# Refining a minibinder against a Fusobacterium PepSY-like protein

The target was a beta-lactamase-inhibitor-like PepSY-like domain-containing protein from Fusobacterium, possibly a single domain of it.

Target sequence: MKKLLIISLFIISALSFADNNPYDYVEDKLQLKYVELTDGKNKLDIDDIDVGSFNNKIYVNMEVEAFSGDGGWSKFDKASYDKIATQIADDIRKMTNTSDKIEITLVLEREIGKDMLLHEGEY

Starting minibinder, 65 residues: QLREFSEGELKAAYYVYFRYELYKRDPDAKEELEKVKKEFEEMIKNPEFAEQFIAFYRRRLRRRR

The two are predicted to dock like this:
């Protein structure tokens, strides 16, 4: 009984002080700006962008959706993707005022099939 | 709990572990698998962080594998 009371007080206090996570703001801004990946001919809808950091490195996970297969990734111009990923990294550095290395992972979520890693790179 | 780690740190570890799971399924990604495994092992060297990561991971339960 005493442990539950103490835990409840900690939880309430943590909730009162936990609302200044800079990556929540970064994620919100990115998701408003980046709703799809396009190379002018092909497009992939961006479903989610998550941002975290550990030991001065920023990790971005970007999820796109398809029904099945590779969502058209094999036809997507990879130089166009790298330009978009570079722009995302630049936006993160501006919003966080850092020059940290940024790793961006692109994952495909599928209705039929398991998640598929499409690309990983540092920007 | 002695120290609370940020959600940003826990998310970073979560997505490194997520890449590890994806690379495990790719027989041609052995070097990438070993690299990400070592990266994750460095993150969880701190037992307090490892404990909080396990709790965080259980709350985010992976259904897409």
């Amino acid at each position: 009984m005493k442990k539950l009371l103490i835990i409840s007080l900690f939880i309430i206090s943590a909730l009162s002080f936990a609302d200044n996570n800079p990556y929540d703001y970064v994620e919100d801004k990115l998701q408003l700006k980046y709703v799809e990946l396009t190379d002018g001919k092909n497009k992939l809808d961006i479903d989610d962008i998550d941002v975290g950091s550990f030991n001065n490195k920023i990790y971005v996970n970007m999820e796109v959706e398809a029904f099945s297969g590779d969502g058209g990734w094999s036809k997507f111009d990879k130089a166009s993707y790298d330009k978009i990923a570079t722009q995302i990294a630049d936006d993160i550095r501006k919003m966080t005022n850092t020059s940290d290395k940024i790793e961006i992972t692109l994952v495909l979520e599928r209705e039929i099939g398991k998640d598929m890693l499409l690309h990983e790179g540092e920007y | 709990q002695l120290r609370e780690f940020s959600e940003g740190e826990l998310k970073a570890a979560y997505y490194v572990y997520f890449r590890y799971e994806l690379y495990k399924r790719d027989p041609d990604a052995k070097e990438e698998l070993e690299k990400v495994k070592k990266e994750f092992e460095e993150m969880i060297k701190n037992p307090e962080f490892a404990e909080q990561f396990i709790a965080f991971y259980r709350r985010r339960l992976r259904r897409r594998r």

The site lay mostly on the target's β-strands, where acidic D50, E103 and E120 accompanied the less polar F54, Y59, V107 and L117. The binder's first helix made most of the contacts, supported by its E39, M43 and F49.

All structures and binding effects here were computed, not measured, and may be mistaken. Each design changed the parent, meaning the best binder so far.

## 1. E9→L and R19→K

Binder E9 rested against target F54, while R19 formed salt bridges with target E103 and E120 and touched T105 and L117. Together, the changes were predicted to impair binding severely, and the parent stayed. No reliable pose emerged, so the contacts could not explain the loss or assign it to either change.

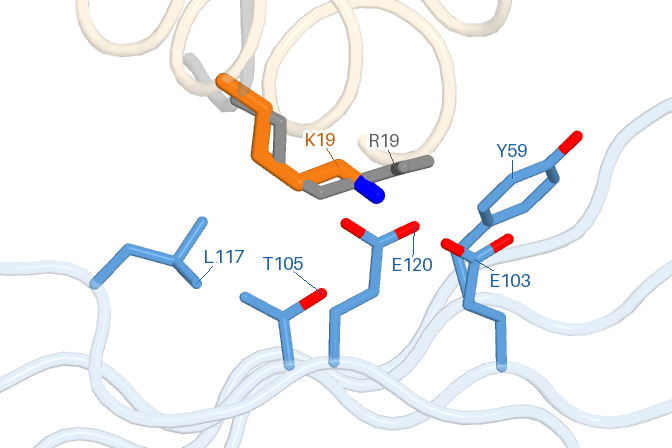
R19→K overlaid on the parent's pose near target E103, T105 and E120, with the old side chain gray, the new one orange and target residues blue. Throughout, dashed lines are the polar contacts of just the one model drawn; a bond that most other predictions lack is treated as absent in the text.

## 2. L33→P and E34→P

Neither of these second-helix residues touched the target consistently. Predicted binding was greatly impaired, and the pair was discarded. The binder could not be placed with confidence. Proline lacks a backbone amide hydrogen, so two in succession probably disrupted the helix.

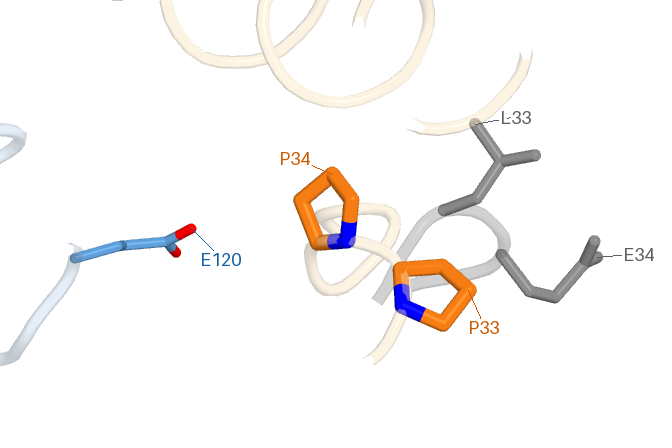
L33→P and E34→P overlaid on the parent's pose, with target E120.

## 3. F18→R

On the first helix, F18 lay against target V107 and D115. The change was predicted to improve binding, and this design became the parent. R18 formed salt bridges with target E63 and D115, suggesting that this acidic patch suited a polar side chain better than a phenyl ring.

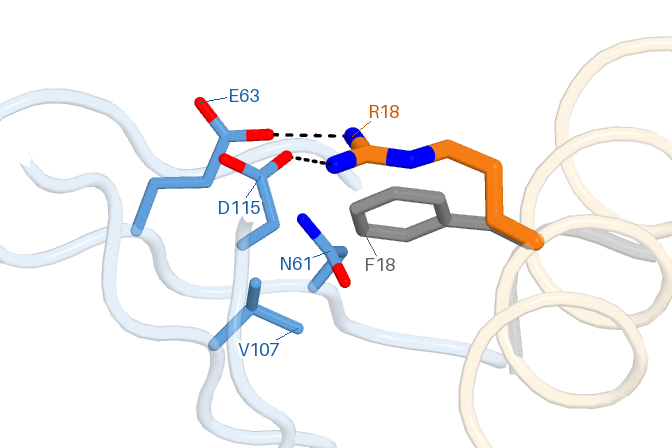
F18→R near target E63, V107 and D115, with the old binder overlaid on the new pose.

## 4. R19→H and E39→F

Binder R19 paired with target E103 and E120. On the second helix, E39 paired with target K57 and hydrogen-bonded to Y59, though it also sat near the like-charged E103. The changes were predicted to impair binding greatly and were dropped. There was no dependable pose, but a mostly neutral histidine and a nonpolar phenylalanine may have removed charge pairing at both positions.

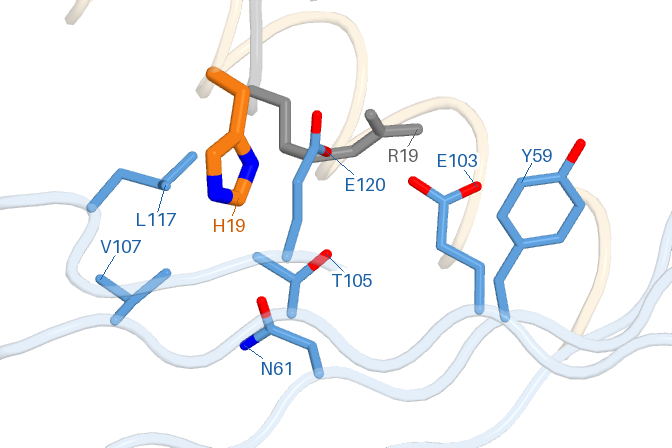
R19→H overlaid on the parent's pose, near target E103, T105 and E120.

## 5. G8→A and Y15→F

In the first helix, G8 shared a backbone hydrogen bond with target S53, while Y15 hydrogen-bonded to target D50 and touched N61. Predicted binding improved, and both changes were kept.

A8 retained the backbone bond and nestled against target P22, Y23 and G52. F15 gave up the hydroxyl's hydrogen bond but contacted target D50, V51, Y59 and N61. Binder E9 also gained a backbone bond to target S53. Fuller packing probably helped, though either change could have been responsible.

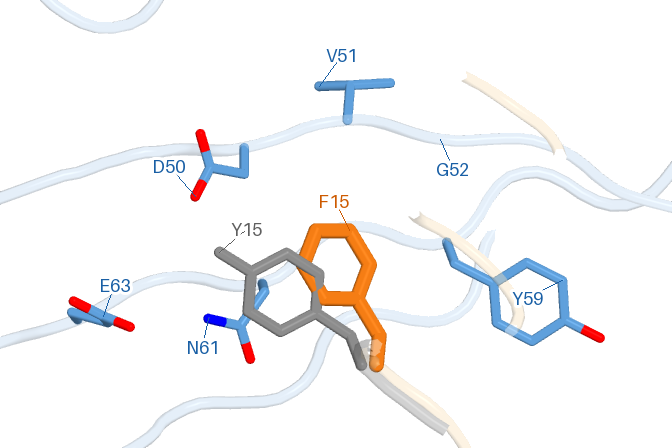
Y15→F among target D50, V51, Y59 and N61.

## 6. E7→D and L22→R

Near opposite ends of the first helix, E7 touched target N21 and L22 lay on target V107, D115 and L117. This pair was predicted to impair binding, so the parent stood.

D7 only grazed target N20 and N21. R22 formed a salt bridge with target D115, but binder R18 lost its bridges to target E63 and E109, and F15 lost contact with target V51. The new charge pair may have come at the expense of existing ones.

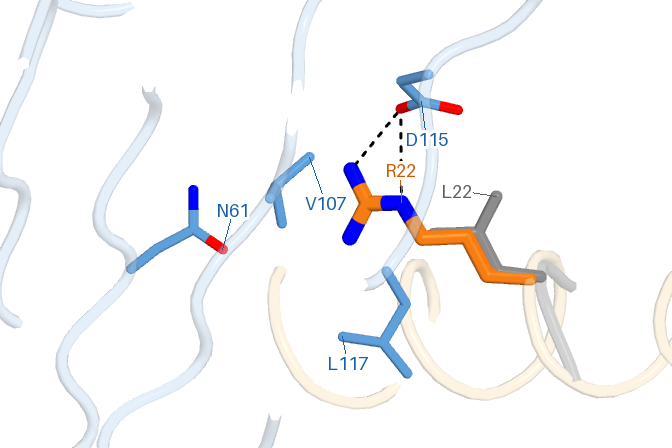
L22→R near target V107, D115 and L117, with the old binder overlaid on the new pose.

## 7. Y23→W

Binder Y23, late in the first helix, leaned on target L117 and E120 and hydrogen-bonded to the latter. Tryptophan was predicted to impair binding and was not adopted. It kept those contacts, but binder R19 no longer packed against target E120. The larger ring may have crowded its neighbor.

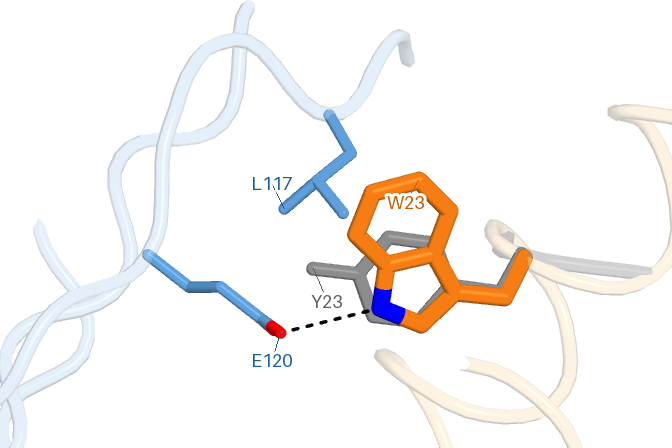
Y23→W beside target L117 and E120.

## 8. R19→K and L22→F

Binder R19 bridged target E103 and E120, and L22 covered target V107, D115 and L117. The combination was predicted to improve binding and became the parent.

K19 preserved both salt bridges, while F22 additionally reached target M116. Binder F15 lost its contact with target V51, and R18 its bridge to target E109. The ring's broader packing plausibly outweighed these losses, although its effect was not isolated. Lysine had also appeared in design 1, so that setback probably reflected E9→L or the different surrounding sequence.

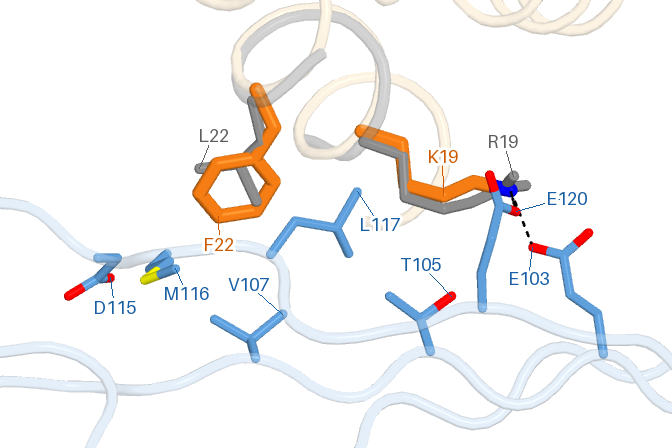
R19→K and L22→F with target E103, V107, M116, L117 and E120.

## 9. R18→N and R64→Q

Binder R18 paired with target E63 and D115, while R64, in the tail, brushed target E109 and D115. Predicted binding was essentially unchanged, and the parent remained. Neither new residue held a steady contact. The salt bridges thus seemed dispensable, and design 3 may have gained mainly by removing phenylalanine from acidic surroundings.

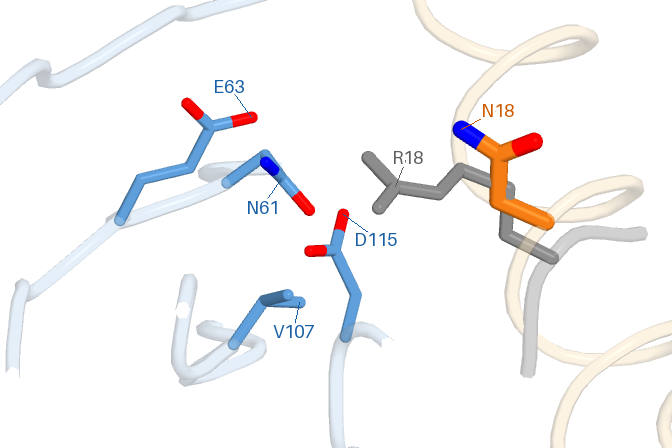
R18→N near target E63 and D115.

## 10. R25→A

At the end of the first helix, R25 hydrogen-bonded to the backbone of target D115 but sat near the positive K114. Alanine left predicted binding about the same and was not kept. It made no lasting contact, so relief from repulsion may have offset the lost bond.

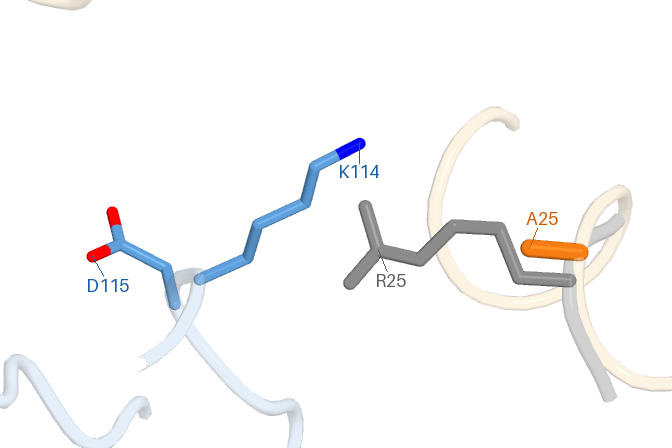
R25→A beside target K114 and D115.

## 11. A12→W and R64→K

First-helix A12 sat against target S53 and Y59, and R64 skimmed target E109 and D115. The changes were predicted to impair binding sharply and were rejected.

W12 met target F54 and Y59, and K64 bridged to target E63 and E109, but the binder shifted. Its V16 lost packing against target Y59, as did its K19 and Y23 against target E120. Tryptophan was probably too bulky for alanine's space.

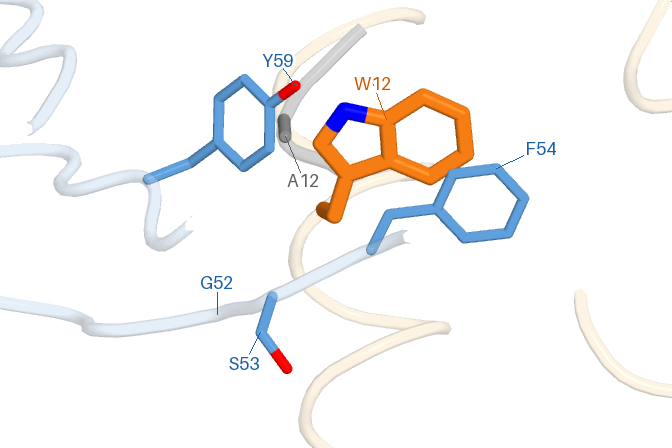
A12→W with target G52, S53, F54 and Y59.

## 12. K45→A

K45, on the second helix, had no stable contact with the target. The change had little predicted effect on binding, and the parent was retained. Alanine made no contact either, consistent with a position outside the interface.

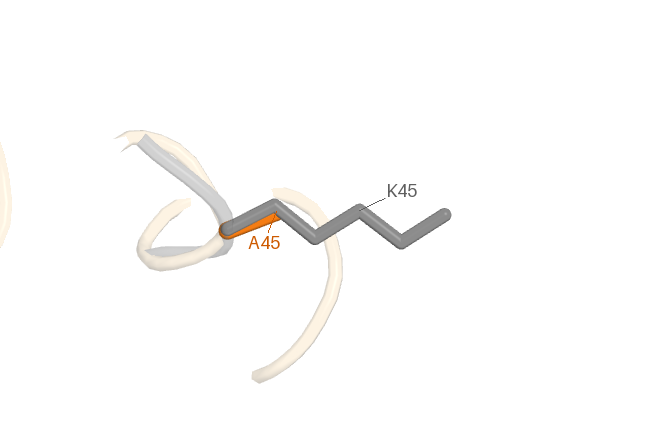
K45→A with the old binder overlaid on the new pose and no target residue close enough to draw.

## 13. A8→P and R63→S

Binder A8 touched target P22, Y23 and G52 and bonded to the S53 backbone, while third-helix R63 had no regular partner. Predicted binding stayed roughly level, and neither change was carried forward. P8 kept the backbone bond and touched target N21, Y23 and G52, while binder S63 remained free. Proline is often tolerated in a helix's first turn, which may explain the contrast with design 2.

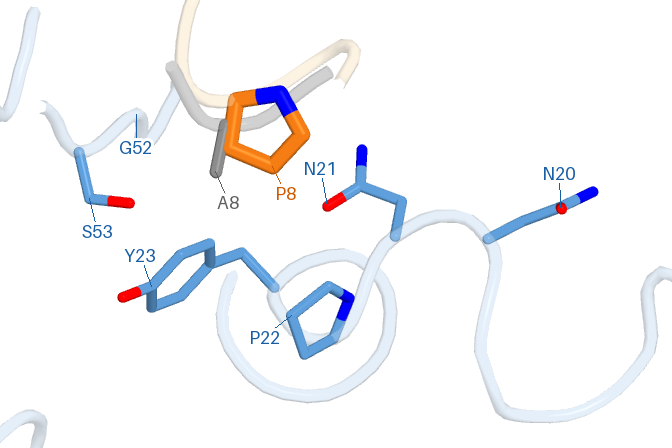
A8→P near target N21, P22, Y23, G52 and S53.

## 14. F22→W and Y23→K

Binder F22 covered target V107, D115, M116 and L117, and binder Y23 contacted target L117 and E120. These changes were predicted to impair binding and were set aside.

W22 added a hydrogen bond to the backbone of target D115. K23 formed a salt bridge with target E120 but lacked tyrosine's packing, and binder E32 now lay close to that same acid. Lost packing and repulsion may have outweighed the new polar contacts.

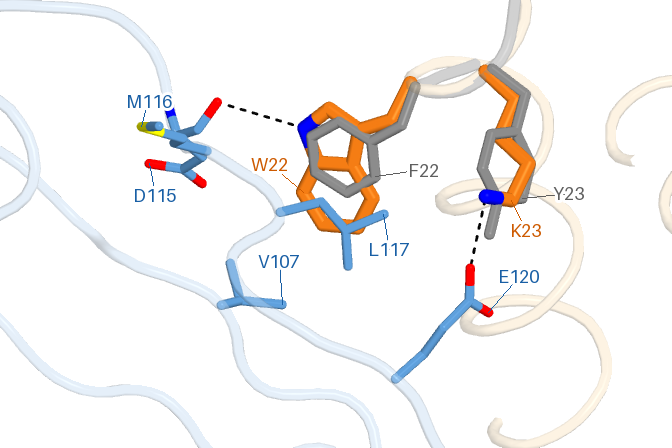
F22→W and Y23→K near target D115, L117 and E120, with the old binder overlaid on the new pose.

## 15. E7→F and A12→V

Binder E7 touched target N21 near the like-charged D19, and A12 rested on target S53 and Y59. Predicted binding was impaired, leaving the parent in place.

F7 lay against target N20 and N21, and V12 contacted target G52, S53, F54 and Y59. However, binder V16 and E39 lost packing against target Y59, and E39 lost its bridge to target K57. As in design 11, extra bulk at position 12 may have displaced nearby contacts, though neither design tested it alone.

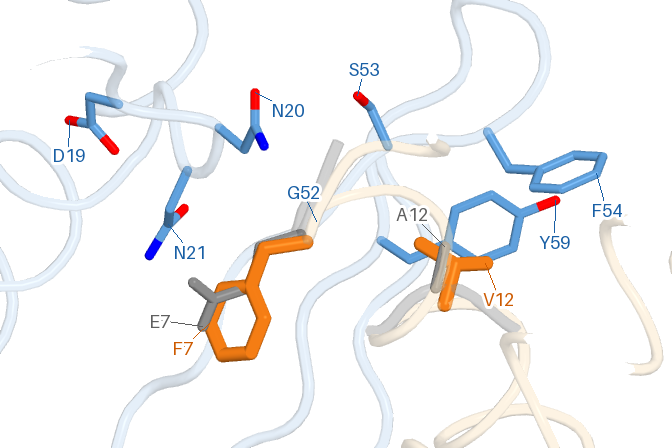
E7→F and A12→V with target N20, N21, S53, F54 and Y59.

## 16. A55→P

A55, in the third helix, made no persistent target contact. Binding was predicted to stay about the same, and the parent was kept. P55 also lacked contacts, so any distortion apparently spared the interface.

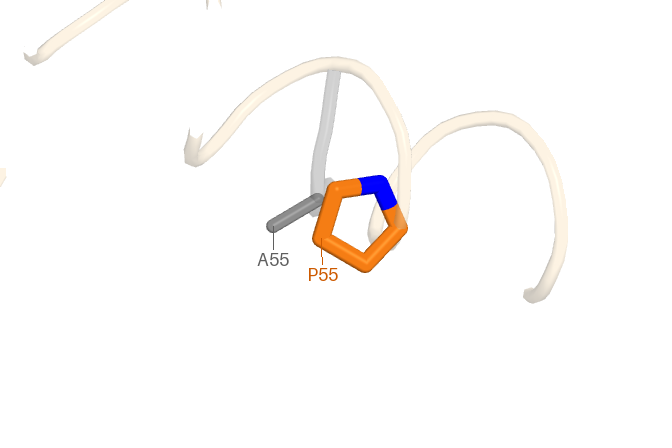
A55→P, with no target residue near enough to show.

## 17. K19→H and R64→M

Binder K19 bridged target E103 and E120, while R64 lightly touched target E109 and D115. The pair was predicted to impair binding severely and was discarded. No trustworthy pose was found. Since position 64 had tolerated glutamine, losing the positive charge at 19 was the likelier cause.

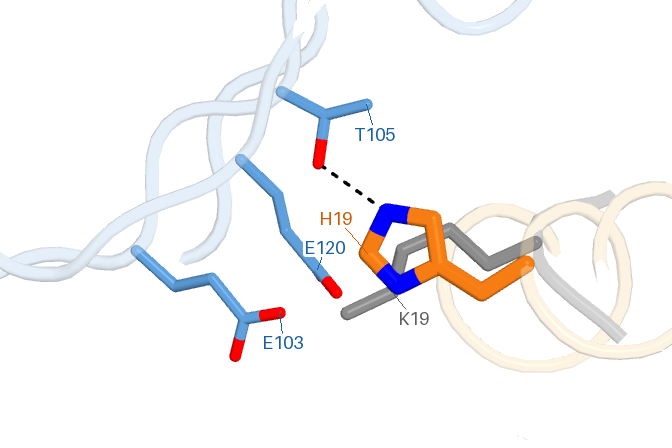
K19→H near target E103, T105 and E120.

## What the target favors

Design 8 was the best overall, carrying G8→A, Y15→F, F18→R, R19→K and L22→F. It was predicted to bind far better than the starting design, with a confidently modelled interface.

Final sequence: QLREFSEAELKAAYFVYRKYEFYKRDPDAKEELEKVKKEFEEMIKNPEFAEQFIAFYRRRLRRRR

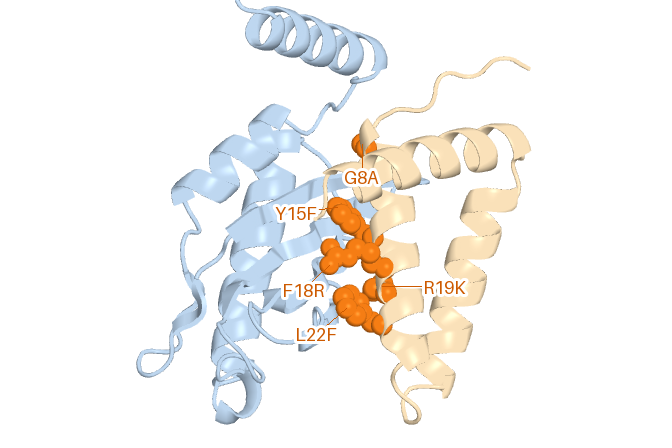
The final complex, with the target pale blue, the binder pale orange and side chains that differ from the start as orange spheres.

The predictions favored a first helix with compact residues at 8 and 12, phenylalanine at 15 against target Y59 and N61, phenylalanine at 22 over target V107, M116 and L117, and tyrosine at 23. They also favored lysine or arginine at 19, between target E103 and E120, and a polar residue at 18. Binder K11 and E39 supplied further salt bridges, and E9, V16, M43 and F49 packed around target F54 and Y59, though none was changed alone.

The predictions argued against tryptophan at 23 and consecutive prolines in the second helix. Less directly, paired changes warned against leucine at 9, bulk at 12, histidine at 19, arginine at 22 and lysine at 23. A new salt bridge did not ensure better predicted binding when neighboring contacts were lost.